The target is a DUF924 domain-containing protein from Synechococcales.

Target sequence: MLHPQTNTDPIGAKAVLHFWFEDCRPWQWFRQRDAFDALIRARFGVLVASALAGQLASWEQESDQALALVLLLDQFTRQVYRGKPQAYSGDVHALALSQRALANGWIKAEPQRVRRQFWLMPMLHSENAAVVEQAIPLLERFADSGTADVARANLMELQRHGHYRRRRQR

Starting minibinder sequence: MSSLFDDDEESIYSEEELDKLDEKLEELYQIAKEMKKNGEDFDDTIEEMAEEIKKEFPSVSLTIFINIWLNIEYND

Predicted starting complex, target first:
Amino acid sequence: MLHPQTNTDPIGAKAVLHFWFEDCRPWQWFRQRDAFDALIRARFGVLVASALAGQLASWEQESDQALALVLLLDQFTRQVYRGKPQAYSGDVHALALSQRALANGWIKAEPQRVRRQFWLMPMLHSENAAVVEQAIPLLERFADSGTADVARANLMELQRHGHYRRRRQR
Amino acid sequence: MSSLFDDDEESIYSEEELDKLDEKLEELYQIAKEMKKNGEDFDDTIEEMAEEIKKEFPSVSLTIFINIWLNIEYND
């Protein structure tokens, strides 16, 4: 039986990173499976709520803790609140963390490409076309061309419609 | 290619088909990890197994295989 992770100190950040990068398989990251959403909700739902409420500001001072916070705001939130507007409510905060990490040199200093990929996901997820356009060369450099292609598709949708239509069909 | 955001990309696959796909992905992952551990080049193996998986599951996201490669290459 899994117990909720409710710890708001740095050890909670280690649990988030371990779960995402070590316990999960890469194919779990990008598929919609009810059991996986339920697992994240049960284990991390309280941390996600704390992140969305701005209660994890202490995590922003150190690179690993800030990446864990980005995962809570940008990734876990989408799974905990799938189909609800709360799924995207962390995006502005996650974007700010991503852009600060870039400016601080944290993304360049990160040796693991997959962690650099998730650092940049908030830029790829932005509904600001200028942000997504900036993300494309960064994703080519720090992540991979497949992820950059997703950003290119996102940019085209924003240029065509001004927003991501799937987010508003509910 | 749109599976990285809003992961509402509906798979046309049933839960049972997704379980089967995950078993094949796990096999690919473990084989490539063992090759990495042994100092062997696993790029061609990932490509070959990905092609076989895509024959059975044509709607599988291609970024899955890139992310598997990235995870093995950089997750020491």
């Amino acid at each position: 039986m899994l117990h909720p992770q409710t710890n708001t100190d740095p050890i909670g950040a280690k649990a988030v990173l371990h779960f995402w990068f070590e316990d999960c398989r890469p194919w779990q990251w990008f598929r919609q499976r009810d059991a996986f959403d339920a697992l994240i909700r049960a284990r991390f739902g309280v941390l996600v709520a704390s992140a969305l409420a701005g209660q994890l500001a202490s995590w922003e001072q150190e690179s690993d803790q800030a990446l864990a916070l980005v995962l809570l705001l940008d990734q876990f939130t989408r799974q905990v609140y799938r189909g609800k507007p709360q799924a995207y409510s962390g995006d502005v905060h996650a974007l700010a963390l991503s852009q600060r990490a870039l400016a601080n040199g944290w993304i360049k200093a990160e040796p693991q490409r997959v962690r650099r990929q998730f650092w940049l996901m908030p830029m790829l997820h932005s509904e600001n076309a200028a942000v997504v356009e900036q993300a494309i060369p960064l994703l080519e450099r720090f992540a991979d061309s497949g992820t950059a292609d997703v950003a290119r598709a996102n940019l085209m949708e924003l240029q065509r419609h001004g927003h991501y239509r799937r987010r508003r069909q509910r | 290619m749109s599976s990285l955001f809003d992961d509402d990309e509906e798979s046309i696959y049933s839960e049972e088909e997704l379980d089967k796909l995950d078993e094949k992905l796990e096999e690919l992952y473990q084989i490539a990890k063992e090759m990495k551990k042994n100092g062997e080049d696993f790029d061609d193996t990932i490509e070959e197994m990905a092609e076989e998986i895509k024959k059975e599951f044509p709607s599988v996201s291609l970024t899955i295989f890139i992310n598997i490669w990235l995870n093995i290459e950089y997750n020491d």

Every structure and every change in binding described here is computed, not measured.

## Variant 1: L4Y and D22W

The binder's L4, in the N-terminal loop, rests against target F30, T147 and V150, while D22 on helix 1 forms salt bridges with target R31 and R33. With L4Y and D22W, predicted affinity falls far below that of the starting design, which remains the baseline.

The variant cannot be placed reliably on the target, so its contacts are unknown. Added bulk, lost charge pairing or both could be responsible.

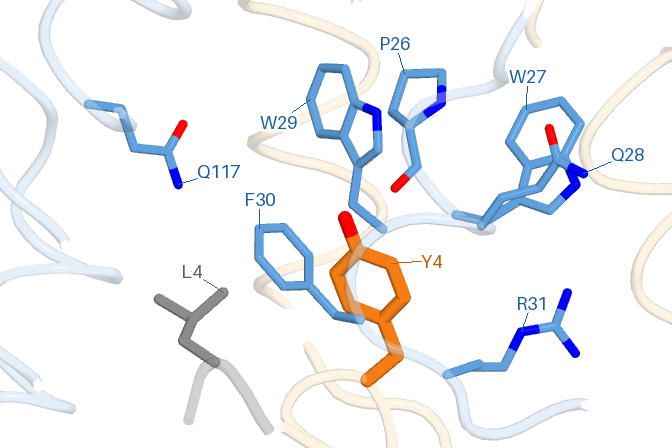
L4Y laid onto the starting pose near target W27, F30 and R31, with the old side chain gray, the new one orange and target residues blue. Here and below, any dashes link polar atoms that lie close in one sampled model; the text goes by what most predictions agree on, which may be fewer bonds.

## Variant 2: M1Y

The binder's first residue, M1, only grazes target A153. The computed verdict on M1Y is a gain, and it becomes the baseline.

The pose shifts, with Y1 settling against target F30, M121 and V150 and making a backbone hydrogen bond to target H125. Binder F5 also reaches target R31. An aromatic ring plausibly helps by covering the hydrophobic patch.

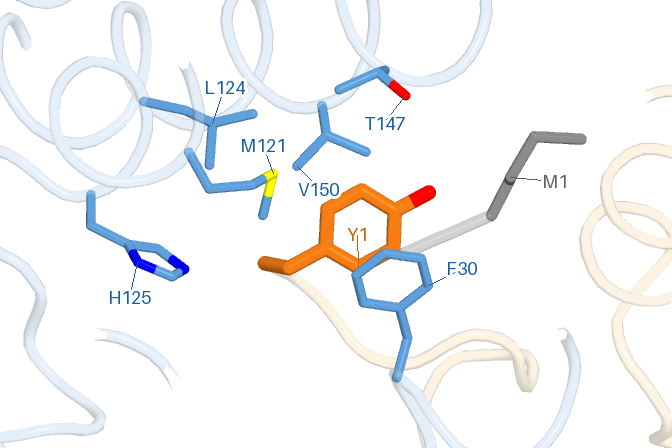
M1Y near target F30, M121, H125 and V150, with the old binder laid onto the new pose.

## Variant 3: E26Q and D76E

On helix 1, E26 pairs with target R25 and touches target W27. The C-terminal D76 forms a salt bridge with target R113 and meets target V114 through packing and a hydrogen bond to its backbone. The binding outlook for E26Q with D76E is likely very negative, so neither is kept.

Q26 still touches target W27 but loses its salt bridge, and E76 finds no lasting contact despite keeping its charge. Either loss could explain the drop.

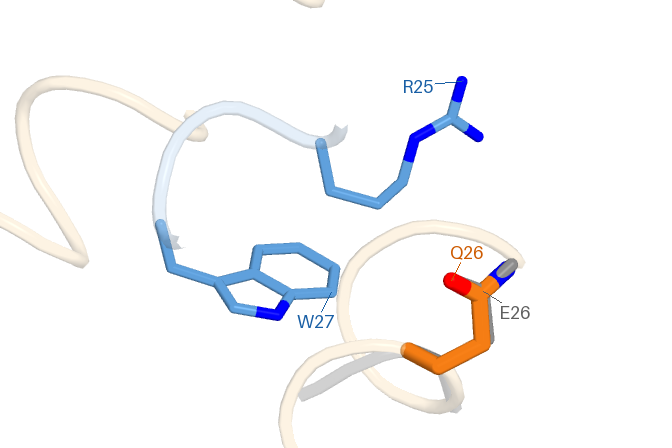
E26Q beside target R25 and W27.

## Variant 4: Y1M and D76N

Y1M removes the ring lying on target F30, M121 and V150, and D76N neutralizes the acid at target R113 and V114. Together they seem to hurt predicted binding, and the baseline stands.

The pose shifts, and neither new residue holds on to the target. The contacts at binder position 76 may need both aspartate's length and its charge, though undoing the helpful tyrosine could itself explain this result.

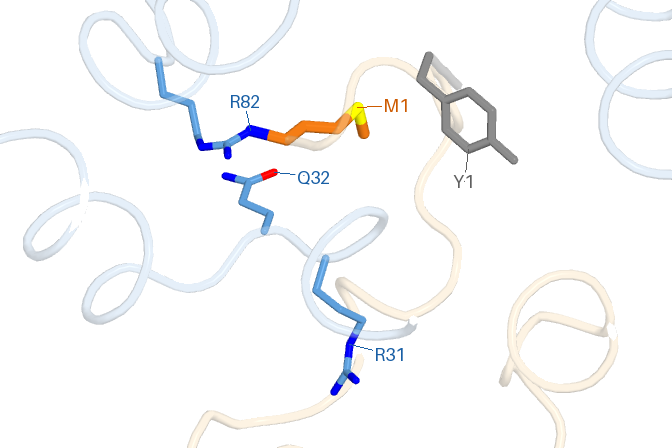
Y1M near target R31, Q32 and R82, with the old binder laid onto the new pose.

## Variant 5: I66F and N67Q

On helix 3, I66 has no stable target contact, and N67 only brushes target P26 and F30 in the baseline. Modelled binding strength with I66F and N67Q is higher, so both join Y1 in the new baseline.

In a shifted pose, F66 lies against target G146 and Q67 against target F30. Glycine leaves room for a ring to approach the backbone, and glutamine reaches farther than asparagine, so either mutation may contribute.

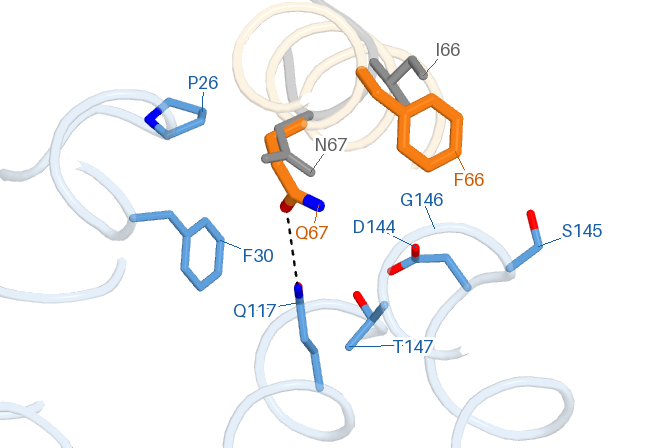
N67Q and I66F with target F30, Q117, D144 and G146.

## Variant 6: D6E and Q30Y

Loop residue D6 has no consistent partner in the baseline, and Q30 on helix 1 skims target R25. The pair D6E and Q30Y is predicted to be detrimental and is dropped.

E6 gains a backbone hydrogen bond to target R166 and a salt bridge with target R167, while Y30 makes no lasting contact. These contacts do not explain the loss.

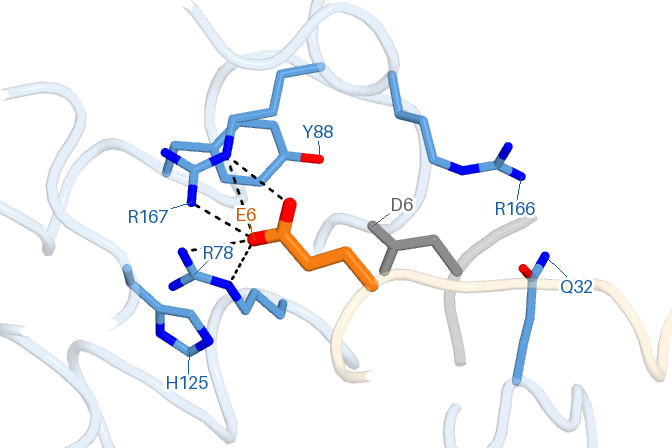
D6E near target Y88, R166 and R167.

## Variant 7: L21V and Q30E

On helix 1, L21 lightly touches target R31, as Q30 does target R25. With L21V and Q30E, affinity is expected to stay put, and the baseline is unchanged.

V21 remains marginal, while E30 forms a salt bridge with target R25. That arginine already pairs with binder E26, so another acid may add little.

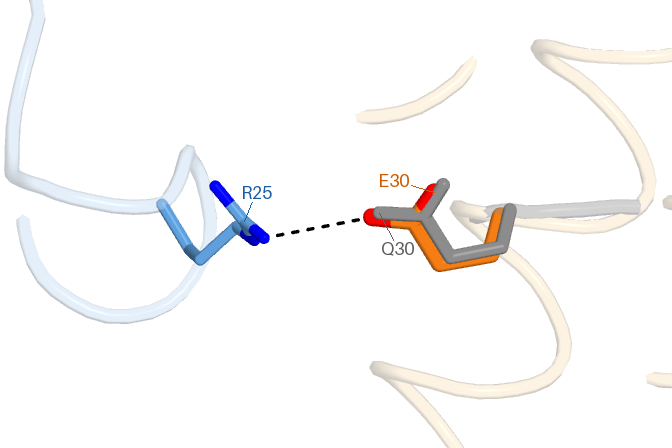
Q30E beside target R25.

## Variant 8: L25Q and T63F

L25 on helix 1 leans on target W27, while T63 on helix 3 has no regular partner. For L25Q with T63F, the computed verdict is a gain, and both are carried into the baseline.

Q25 keeps the contact with target W27 and adds a hydrogen bond to target R31. F63 nestles among target F30, G146, T147 and V150. Filling this largely nonpolar site is a plausible benefit, but the two mutations are not tested separately.

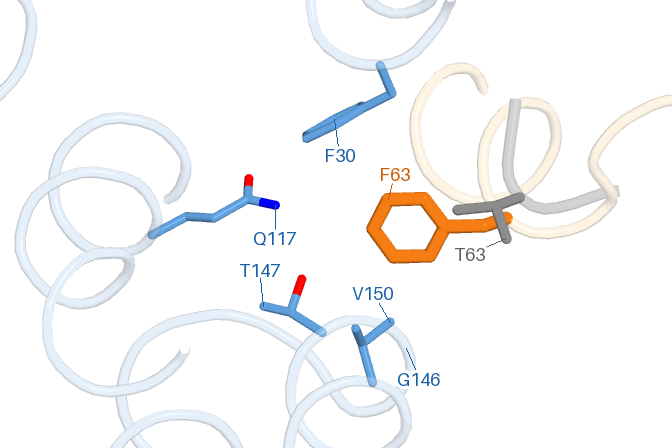
T63F among target F30, G146, T147 and V150.

## Variant 9: Y1M and L18N

In this baseline, Y1 sits against target A153, and L18 on helix 1 meets target R33 through packing and a backbone hydrogen bond. The predicted binding outlook for Y1M with L18N is negative, so neither is kept.

M1 hardly reaches target A153. N18 stays against target R33 without the hydrogen bond, and binder E10 loses its salt bridge to target R31. Either mutation could be at fault.

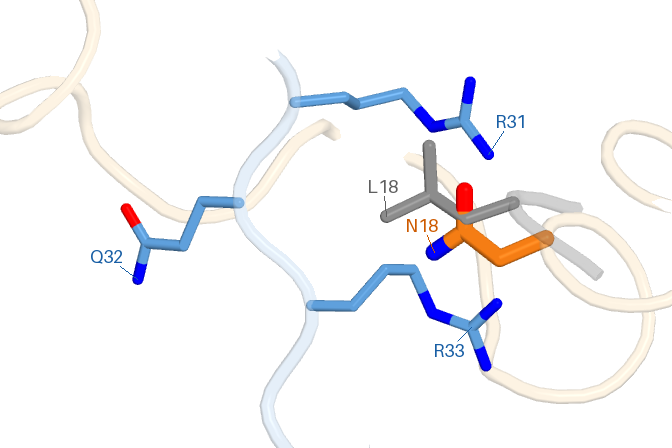
L18N beside target R31, Q32 and R33.

## Variant 10: F5Q and Q25L

Loop residue F5 covers target F30, M121 and L124, while Q25 touches target W27 and hydrogen bonds to target R31. F5Q with Q25L seems not to matter for predicted binding, and the baseline stays.

Q5 moves against target H125, and L25 retains only the contact with target W27. The hydrogen bond from Q25 looks dispensable, although the accompanying mutation clouds the comparison.

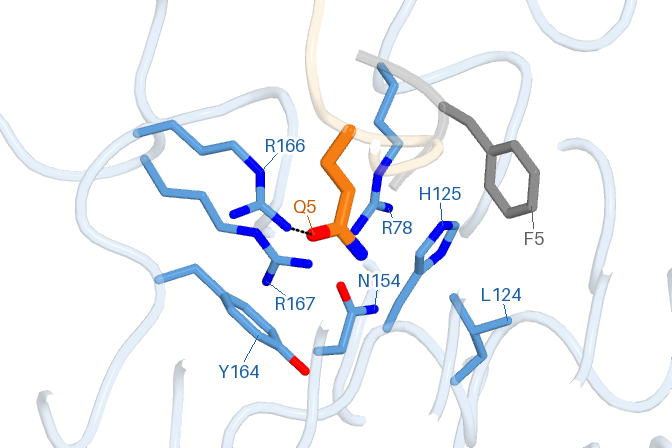
F5Q near target L124, H125 and N154.

## Variant 11: F5Q and E10S

F5Q again removes the ring from target F30, M121 and L124, while E10S removes a loop acid paired with target R31. Modelled binding strength is about level with the baseline, which is retained.

Q5 just brushes target R82, and S10 touches target Q32. Binder E9 takes over the salt bridge to target R31, suggesting that neighbouring acids can cover for each other.

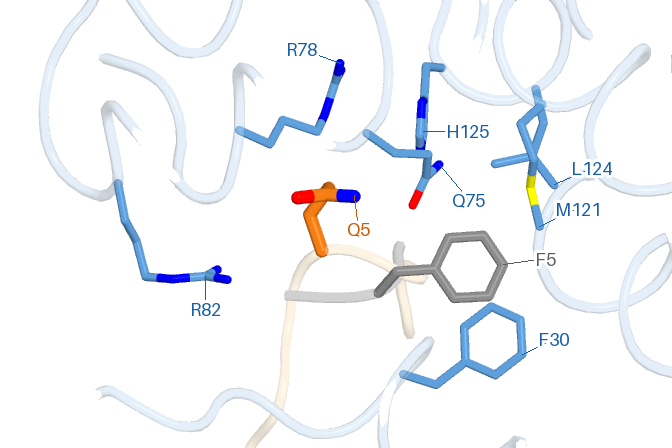
F5Q near target F30, R82, M121 and L124.

## Variant 12: D7M and Q67E

Loop residue D7 has no steady partner, while Q67 rests on target F30 and hydrogen bonds to target Q117. D7M with Q67E is predicted to be inconsequential and is not adopted.

M7 merely grazes target R166. E67 keeps the glutamine's contacts and adds a salt bridge with target R113, but it also sits near target D144. Attraction and repulsion may roughly cancel.

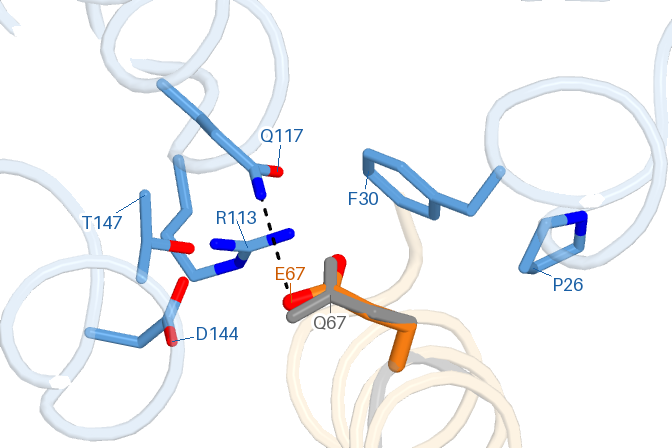
Q67E with target F30, R113, Q117 and D144.

## Variant 13: Y1M and E34K

Binder Y1 contacts target A153, and E34 on helix 1 has no stable contact with the target. With Y1M and E34K, expected affinity hardly moves, so the baseline holds.

M1 finds target F30, and K34 remains unengaged. The tyrosine may matter less now that binder F63 occupies part of the patch it once covered.

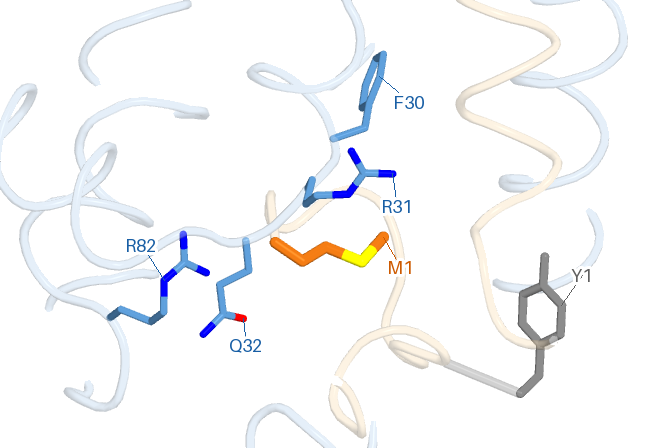
Y1M near target F30, R31 and Q32, with the old binder laid onto the new pose.

## Variant 14: Y1M and D6E

Y1M again takes the tyrosine off target A153, and D6E lengthens a loop acid that skims target Y88 and R166. The computed verdict is neutral, and neither is kept.

M1 lightly touches target W29 and F30, while E6 lies against the like-charged target E157. Tolerance of that pairing suggests a loosely held, adaptable loop.

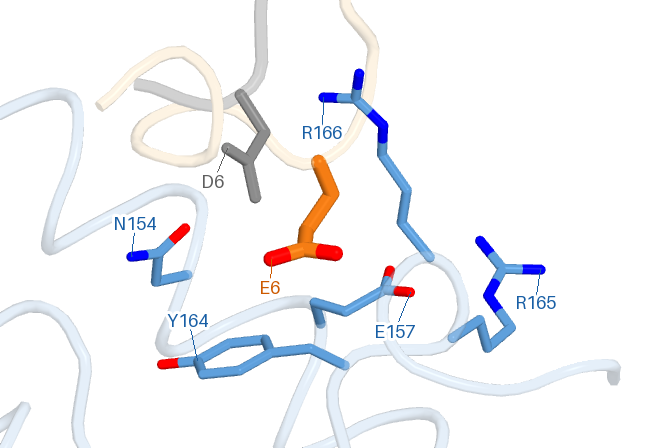
D6E near target N154, E157 and R166, with the old binder laid onto the new pose.

## Variant 15: F5Q and Y74E

Binder F5 lies on target F30, M121 and L124, and Y74 on helix 3 leans on target R113. The binding outlook for F5Q with Y74E is likely neutral, leaving the baseline in place.

Q5 makes only glancing contacts. E74 stays against target R113 and adds a salt bridge, so charge pairing may substitute for the ring.

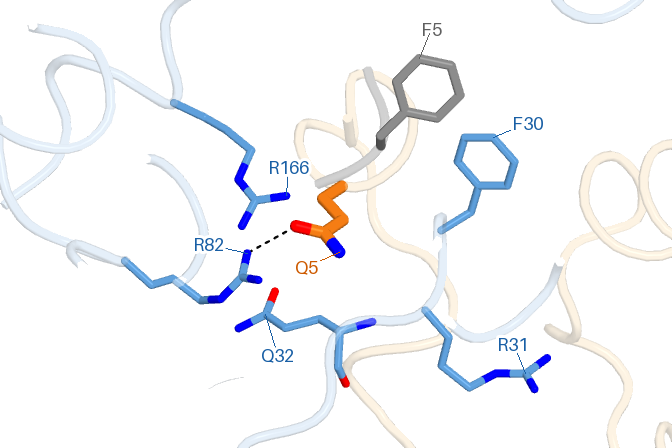
F5Q near target F30, Q32 and R82, with the old binder laid onto the new pose.

## Variant 16: E15D and D22T

On helix 1, E15 holds target R33 by a salt bridge and a backbone hydrogen bond, close to the like-charged target D34. Binder D22 touches target W27 and pairs with target R31 and R33. E15D with D22T seems to make little difference to predicted binding, and the baseline stays.

D15 keeps both links without the nearby repulsion. T22 gives up its salt bridges but touches target W27 and hydrogen bonds to target R31, so a small polar residue may suffice.

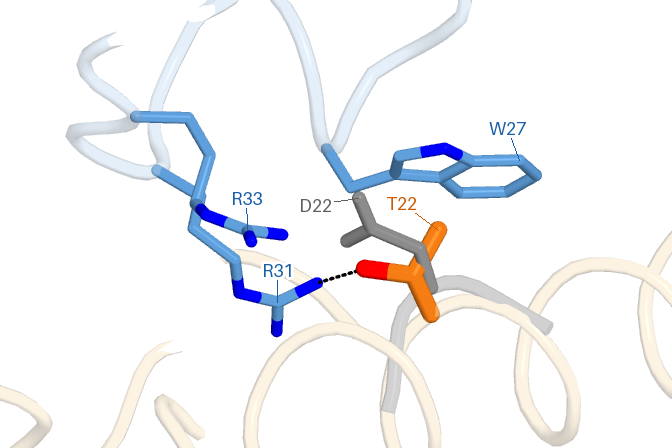
D22T with target W27, R31 and R33.

## Variant 17: L18N

Here L18N comes alone, replacing the leucine that lies against target R33 and makes a backbone hydrogen bond to it. Modelled binding strength is lower than for the baseline, so leucine stays.

N18 still touches target R33, but both it and binder E15 lose their backbone hydrogen bonds to that residue. Binder E10 also parts from target R31, and binder D22 from target W27. Leucine probably helps seat this whole stretch, which could also account for variant 9.

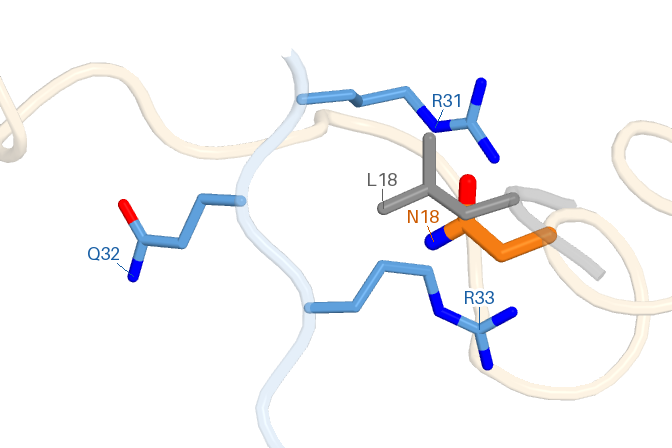
L18N with target R31, Q32 and R33.

## The resulting design

The best design is variant 8, which carries M1Y, L25Q, T63F, I66F and N67Q. It is predicted to bind far better than the start, with a confidently modelled interface.

Final sequence: YSSLFDDDEESIYSEEELDKLDEKQEELYQIAKEMKKNGEDFDDTIEEMAEEIKKEFPSVSLFIFFQIWLNIEYND

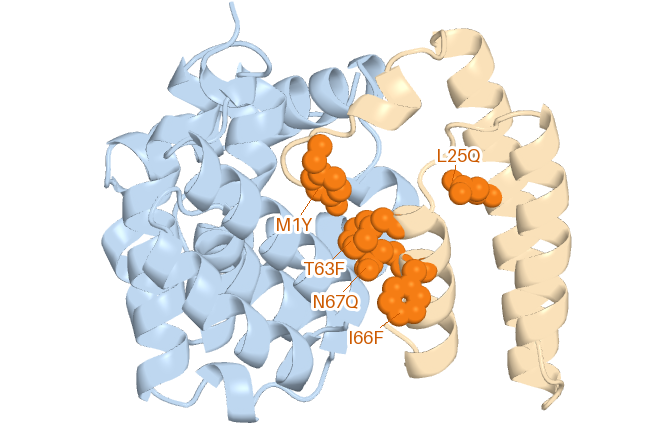
The whole final complex, with the target pale blue, the binder pale orange and side chains that differ from the start as orange spheres.

## What this target wants

The predictions favor nonpolar coverage of target P26, W27, F30 and the surface around G146 and V150. Binder helix 3 supplies much of it through I64, I68 and rings at 63 and 66, with glutamine or glutamate at 67. Each ring arrives with a second mutation, so its own share is uncertain. Tyrosine at binder position 1 helps early but later appears replaceable, as does binder F5.

Around this core, the models favor acids facing the target's arginines: binder positions 15, 19 and 22 toward R31 or R33, position 26 toward R25, and aspartate at 76 toward R113. Threonine seems tolerated at 22, and leucine is preferred to asparagine at 18.

Besides L18N, the predictions argue against bulky rings at binder positions 4 and 22 together, and against altering E26 and D76 together. Extra salt bridges at the edge of the interface bring no predicted gain in the combinations tried.